What is the target? It is a thiol:disulfide interchange protein from Oxalobacter, one of a family that helps other proteins form or rearrange disulfide bonds. The binder is a nanobody of 112 residues, numbered straight along the chain. Structures and binding effects alike are computed here, not measured, and may be wrong.

Target sequence: MEKIGLPKELAIKIVKGDGKRVIALFADPNCHYCQQFEKNLEDVNNVTVYVFPYNILSVDSMHLSHAIWCSPDPAKAWENWMLRKERPDAPSAECVFPNDKILELGAELKVRATPTIYFADGSRVEGAIPAQGMEEKFAAIQSA

Starting binder sequence: EVQLVESGGGLVQAGGSLRLSCVASGIGFNLYYMAWYRQPPGNERDWVATIIRDGTVYADSVKGRFTVSRDNAKNTLYLQMNSLEPEDTATYYCWDFARDIWGQGTLVTVSS

Structure prediction before any mutation:
Amino acid sequence: MEKIGLPKELAIKIVKGDGKRVIALFADPNCHYCQQFEKNLEDVNNVTVYVFPYNILSVDSMHLSHAIWCSPDPAKAWENWMLRKERPDAPSAECVFPNDKILELGAELKVRATPTIYFADGSRVEGAIPAQGMEEKFAAIQSA
Amino acid sequence: EVQLVESGGGLVQAGGSLRLSCVASGIGFNLYYMAWYRQPPGNERDWVATIIRDGTVYADSVKGRFTVSRDNAKNTLYLQMNSLEPEDTATYYCWDFARDIWGQGTLVTVSS
């Protein structure tokens, strides 16, 4: 059963390797630190990332996230934009992106910076934590 | 061994209130990433509310009526349920994300 204790319908799910280690990520697609975090993630395997597109920087962020959300493969579209600035096609008129609900979620969790990363033990990191820092967090959770 | 035990369920009239408890037992347990789910009769288990360290998040259907809180000294998670409606009838479960463990559940029945 796939559970994260958050409204998963508001997230883009990205699975790397066996996906057994889980994080929730609040990120704005135009945030430079979020883009750096995506690069750092290239060196992290065996993780599932629930990306909540948290569009707090610009109207373009919302348009980008909408297009990513509505693409045939949102996980790939997110990675393509964050890593290579490959902008997806405009969304169809029928595809609705839940921007307001994601903003409300972030507000309720008091997310005030991007990237914000939640780990399974409830710890939170604000900023583009390096791959080694990610592995240290995962190790601490596993040993606890 | 880590275990979660829910209690506080029962029969209540619409408009009433109940407070559910989830007591956690086991060495090294903390309540930093915990959730309440509910399973209405004949339906799938639905997310209700989550507490993550300093934040709380609620499903739209319970927002404003339910409050999740925790007492770390007692290793207990609470769900205060107010203005109950018949649609809130379900077995309520607490869940610990880090360990992916559930309690056995407590039944809440809301009559009209």

Where does the binder sit? The modelled site combines the target's N-terminal stretch (M1 to P7), a helix with acidic and greasy faces (K101, E104, L105, E108, L109), and the strand and loop from Y118 to R124. In the starting design, Y33 in the binder's first loop, I52 in its second and W95 and F97 in its third supply much of the packing. Binder residues D60 and K63 pair with charges on the helix.

## Mutant 1: G28N/R99K

What is the expected effect of G28N/R99K on binding?

Result: Expected to enhance binding, so this mutant becomes the parent. G28 is in the first loop and R99 in the third, and neither steadily touches the target at the start. N28 still doesn't, but the K99 side chain hydrogen-bonds to the backbone of the target's A144. Lysine keeps the positive charge, and the new bond may help, but the two mutations come together and their shares can't be separated.

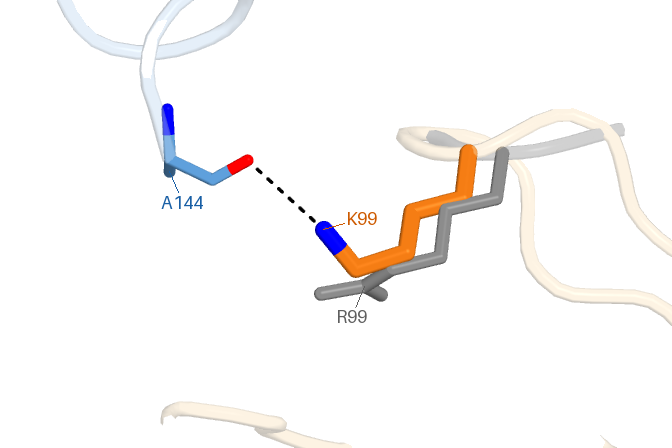
Close-up of R99K near target residue A144, with the old side chain in gray, the new one in orange and the target in blue. These views use one predicted model apiece and draw its polar contacts as dashes; some don't hold up in repeat predictions, and the text doesn't count them.

## Mutant 2: Y32R

Does Y32R weaken binding?

Result: No, it is predicted to strengthen it by a wide margin, and R32 is carried forward. Position 32, in the first loop, sits at the edge of the site. Tyrosine and arginine alike make only glancing contact with the target's D121 and G122. Arginine's positive charge may suit the acidic D121 nearby, though no salt bridge appears, so the contacts only partly account for so large a gain.

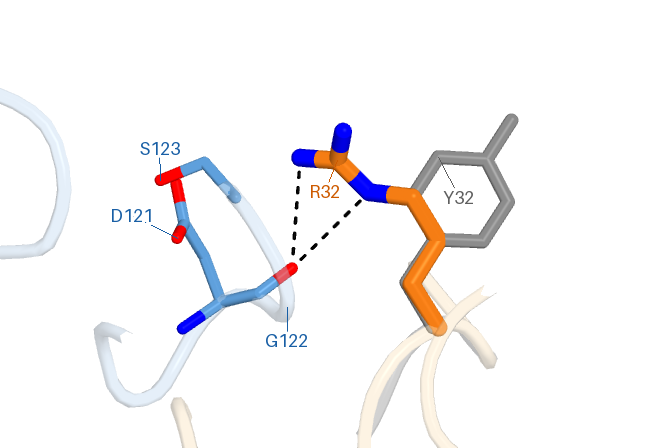
Close-up of Y32R near target residues D121, G122 and S123.

## Mutant 3: D100E

Could D100E weaken the interaction with the target?

Result: Yes, the prediction is that it likely weakens it, and the parent stays. D100, in the third loop, forms a salt bridge with the target's K3. Glutamate has the same charge but a longer side chain, and it loses that contact. Elsewhere, the binder's K63 loses its salt bridges with E104 and E108. The extra length probably fits poorly here, so charge alone doesn't seem to be enough.

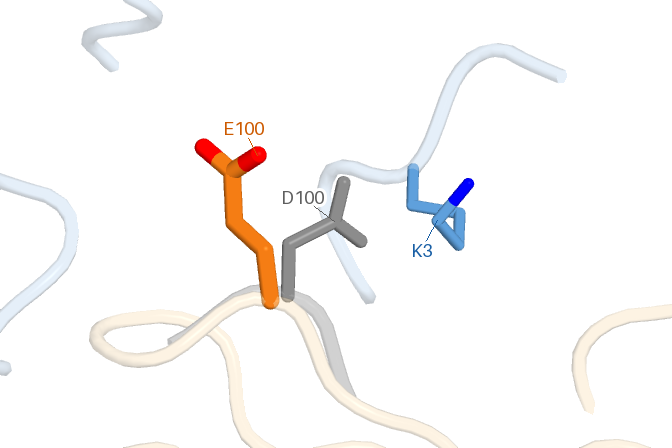
Close-up of D100E near target residue K3.

## Mutant 4: Y33D

What's the effect of Y33D on binding to the target?

Result: Negative, and strongly so by prediction; the parent is kept. Y33 lies in the middle of the first loop's contact. Its side chain hydrogen-bonds to the backbone of I4, and its ring packs against F119, A120 and G122. With D33 the model finds no arrangement it trusts, so no new contacts can be read. A small, charged side chain is likely a poor substitute for a broad aromatic one on this mostly greasy surface.

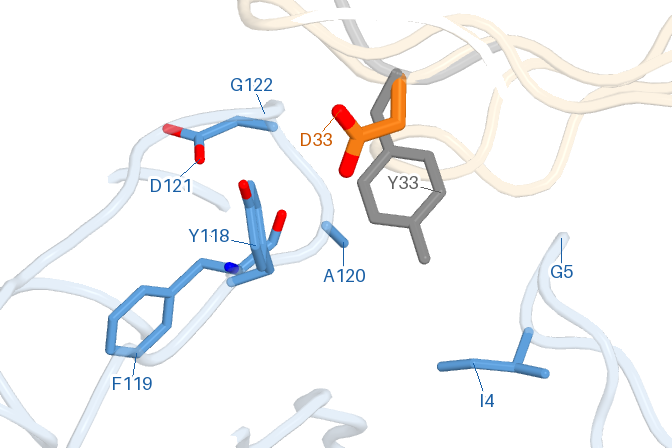
Close-up of Y33D, laid onto the earlier design's pose, with target residues I4, G5, Y118, F119, A120, D121 and G122.

## Mutant 5: Y33G/F97Y

Is the Y33G/F97Y mutant a gain or a loss for binding?

Result: Seemingly a loss, and a large one as modelled, so the parent is unchanged. G33 has no side chain to replace the tyrosine's bond and packing. F97, in the third loop, packs on the target's I4, V22 and A120; tyrosine keeps the ring but adds a polar hydroxyl. The complex can't be placed reliably. Losing the Y33 side chain is a likely cause, but F97Y is never tried alone, so its part stays open.

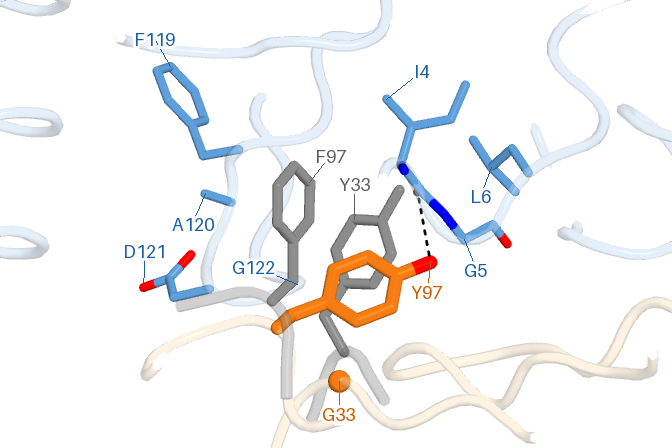
Close-up of Y33G and F97Y with target residues I4, G5, L6, F119, A120, D121 and G122.

## Mutant 6: F29V

Would one expect the F29V mutant to bind the target less well than the parent?

Result: No; better binding is predicted, and V29 joins the parent. Position 29 is in the first loop but has no steady target contact, either as phenylalanine or as the smaller valine. Nearby, Y33 now also packs on the target's L6, and the binder's D54 packs on K110. Any benefit must be indirect, and the contacts don't show how it arises.

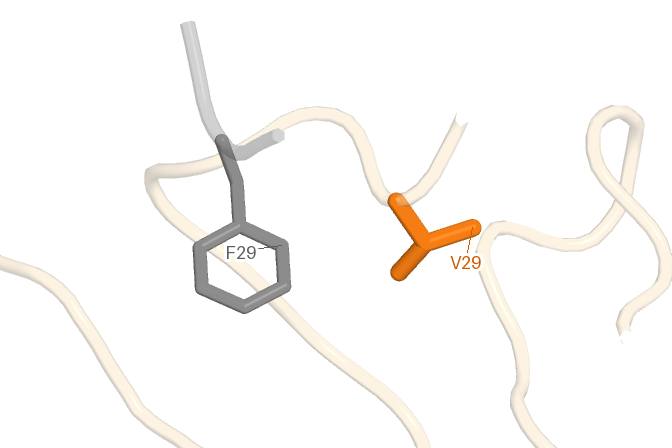
Close-up of F29V, with the old binder laid onto the new pose; no target residue is close enough to be drawn.

## Mutant 7: R53N/A98G

What is the expected effect of R53N/A98G on binding?

Result: Expected to diminish binding, so the parent stands. R53, in the second loop, hydrogen-bonds through its side chain to the backbone of G122 and packs on G122 and R124, despite the like charge of R124. N53 keeps the bond but loses the packing. In the third loop, G98 keeps the backbone pairing with A120 but no longer packs on A120 and D121. Both new side chains are smaller, and lost packing probably matters, though the blame can't be divided.

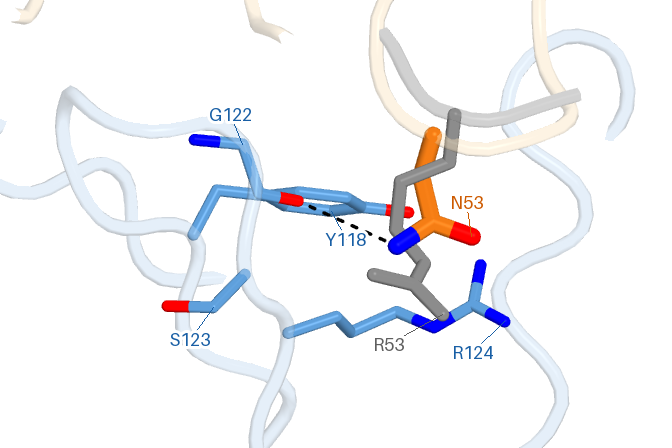
Close-up of R53N near target residues Y118, G122, S123 and R124.

## Mutant 8: R53P/K99W

Does R53P/K99W weaken binding?

Result: Yes, the model predicts that it does, severely, and the parent remains. Proline at 53 can't reproduce arginine's side-chain bond to G122, and tryptophan at 99 replaces the flexible, charged lysine that bonds to the backbone of A144. No dependable pose emerges. Loss of these polar contacts is a plausible reason, but the pair doesn't reveal which mutation does more harm.

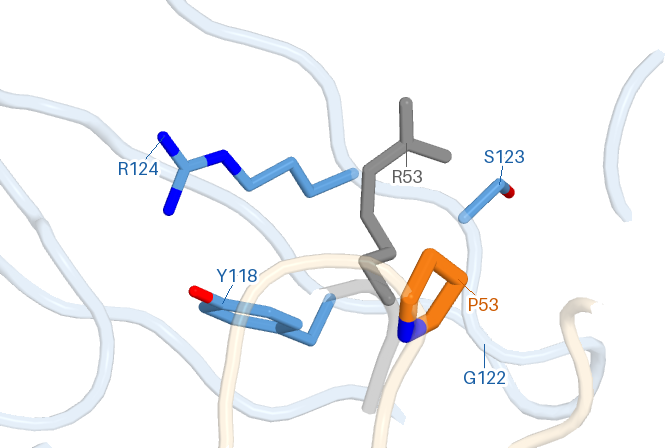
Close-up of R53P near target residues Y118, G122, S123 and R124.

## Mutant 9: Y33R/R32F

Could Y33R/R32F weaken the interaction with the target?

Result: Yes, it likely weakens it a great deal, by prediction, and the parent holds. The mutant takes the positive charge from position 32 and puts one at 33, where the tyrosine packs on I4, L6, A120 and G122 and bonds to the backbone of I4. The model has no trusted placement for it. Arginine is long but not aromatic, and its charge probably sits badly among these greasy neighbours. F32 may add to the damage.

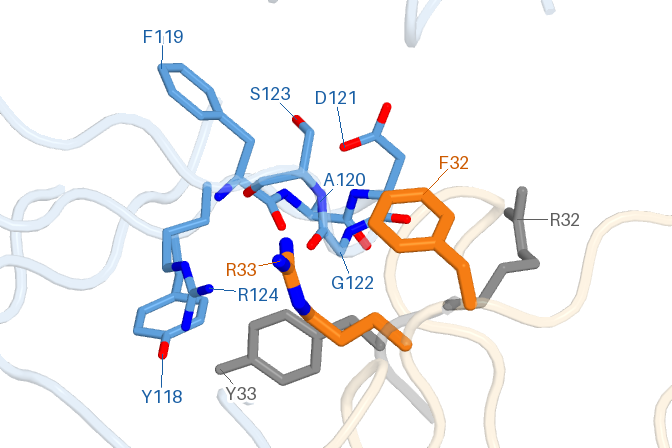
Close-up of Y33R and R32F, laid onto the earlier design's pose, with target residues Y118, F119, A120, D121, G122, S123 and R124.

## Mutant 10: G55D

What's the effect of G55D on binding to the target?

Result: Neutral, as far as the prediction goes, and the parent isn't replaced. G55, in the second loop, only grazes the target's E108 and L109. D55 packs on L109 and forms a salt bridge with K110, an attraction of opposite charges. Meanwhile, R53 loses its bond to G122, Y33 its packing on L6 and I52 its packing on L109. The gains and losses may roughly cancel.

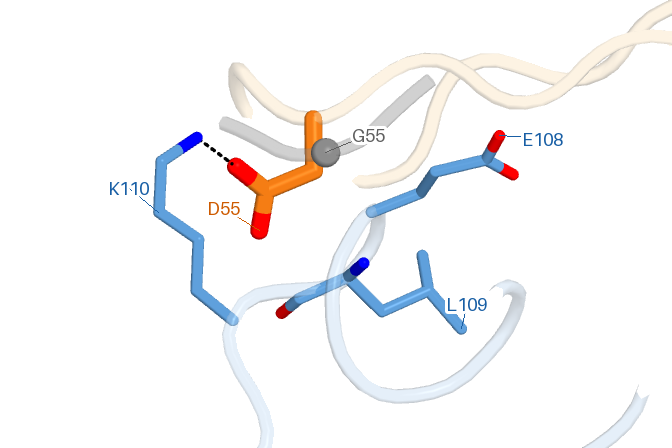
Close-up of G55D near target residues E108, L109 and K110.

## Mutant 11: W95T/F97L

Is the W95T/F97L mutant a gain or a loss for binding?

Result: Seemingly a loss, predicted to be large, so the parent carries on. Both positions are in the third loop: W95 packs on the target's K3 and I4, and F97 on I4, V22 and A120. Threonine is much smaller than tryptophan, and leucine is greasy but lacks a ring. The modelled complex is no longer reliable, probably because too much aromatic surface goes at once. Neither mutation is tested by itself.

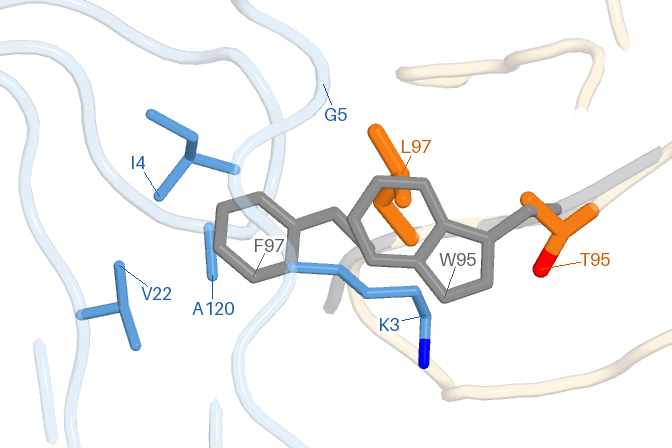
Close-up of W95T and F97L with target residues K3, I4, G5, V22 and A120.

## Mutant 12: I52D

Would one expect the I52D mutant to bind the target less well than the parent?

Result: Yes, the model predicts much weaker binding, and the parent is retained. I52, in the second loop, packs on the target's L109 and Y118. Aspartate puts a negative charge where a greasy side chain was, and no credible pose is found. A charge next to leucine and an aromatic ring is probably costly, and here a single mutation is responsible.

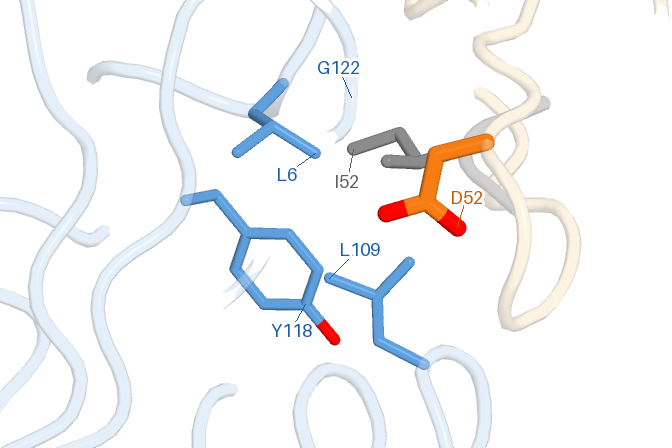
Close-up of I52D, laid onto the earlier design's pose, with target residues L6, L109, Y118 and G122.

## Mutant 13: R53Q/D100A

What is the expected effect of R53Q/D100A on binding?

Result: Expected to diminish binding greatly; the parent stays in place. Q53 keeps the side-chain bond to the backbone of G122 and still packs on R124. A100 has no charge, so the salt bridge with K3 disappears. Packing on M1 by the binder's R45 and W102 goes too. The lost salt bridge looks the likelier cause, but R53Q can't be cleared.

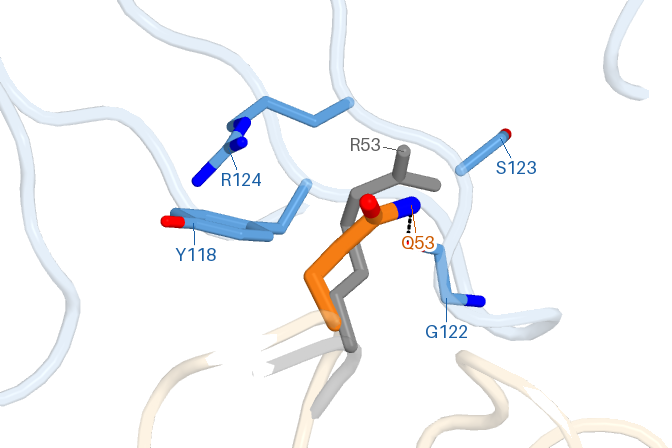
Close-up of R53Q near target residues Y118, G122, S123 and R124.

## Mutant 14: G55P

Does G55P weaken binding?

Result: Yes, by a wide margin in the prediction, and the parent is untouched. The glycine makes only slight contact with E108 and L109, so lost contact hardly explains the drop. Proline is rigid and may force the second loop out of shape. Aspartate at the same position is tolerated, so the trouble seems specific to proline rather than to any side chain.

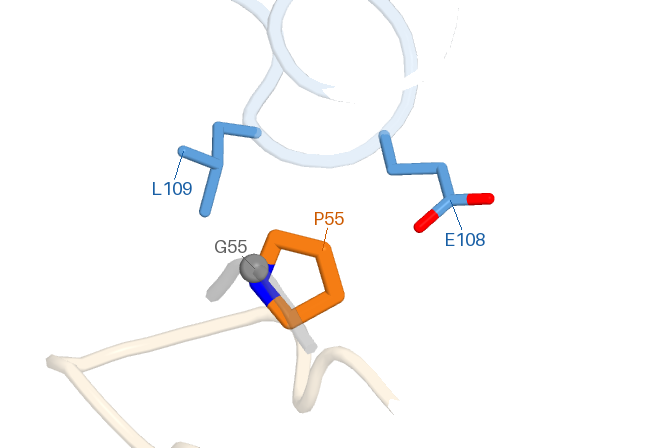
Close-up of G55P near target residues E108 and L109.

## Mutant 15: Y33F

Could Y33F weaken the interaction with the target?

Result: Yes, it likely weakens it severely, according to the model, and the parent stands. Phenylalanine keeps the aromatic ring and removes only the hydroxyl, so it can't make the side-chain bond to the backbone of I4. The model can't settle on a placement. The ring alone is apparently not enough, and the hydroxyl probably matters.

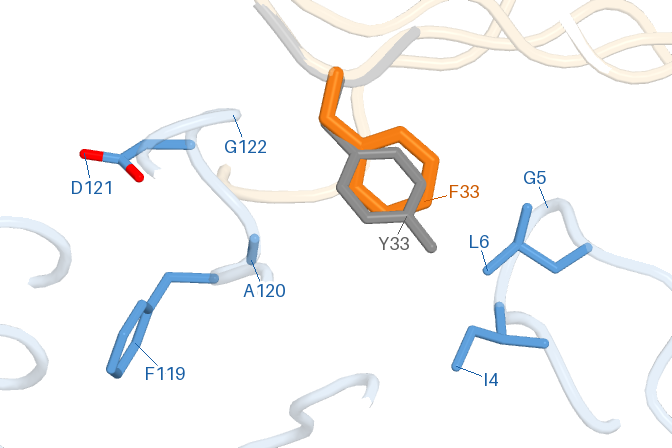
Close-up of Y33F, laid onto the earlier design's pose, with target residues I4, G5, L6, F119, A120, D121 and G122.

## Which design is best overall?

It is the parent carrying G28N/R99K/Y32R/F29V, predicted to bind far better than the starting design.

Final binder sequence: EVQLVESGGGLVQAGGSLRLSCVASGINVNLRYMAWYRQPPGNERDWVATIIRDGTVYADSVKGRFTVSRDNAKNTLYLQMNSLEPEDTATYYCWDFAKDIWGQGTLVTVSS

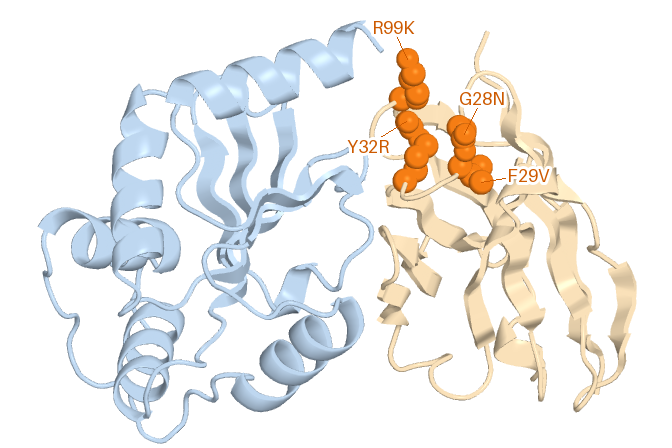
The whole final complex, with the target in pale blue, the binder in pale orange and the side chains that differ from the start as orange spheres.

## What does this target want from a binder?

The predictions favor a tyrosine at 33 above all: aspartate and phenylalanine each fail alone, and glycine and arginine fail in pairs. It offers both a ring for the greasy surface and a hydroxyl for the backbone of I4. At 52 they favor a greasy side chain against L109 and Y118, not a negative charge.

In the third loop, aromatic residues at 95 and 97 look valuable against I4 and its neighbours, though they are only tested in combinations. Aspartate at 100 suits K3; glutamate is worse alone, and alanine does badly alongside R53Q. Lysine at 99 can reach A144, but its own share of the predicted gain is unknown.

Around the edge, arginine at 32 is favored near D121. Arginine at 53 is the safer choice, since every replacement loses ground, always with a second mutation present. Position 55 accepts glycine or aspartate but not proline. Valine at 29 is favored for reasons the contacts don't show.

What about the positions never mutated? Y37, W47 and T50 hold G5, while D60 and K63 pair with K101, E104 and E108. Their contacts suggest keeping them, but no mutant tests that.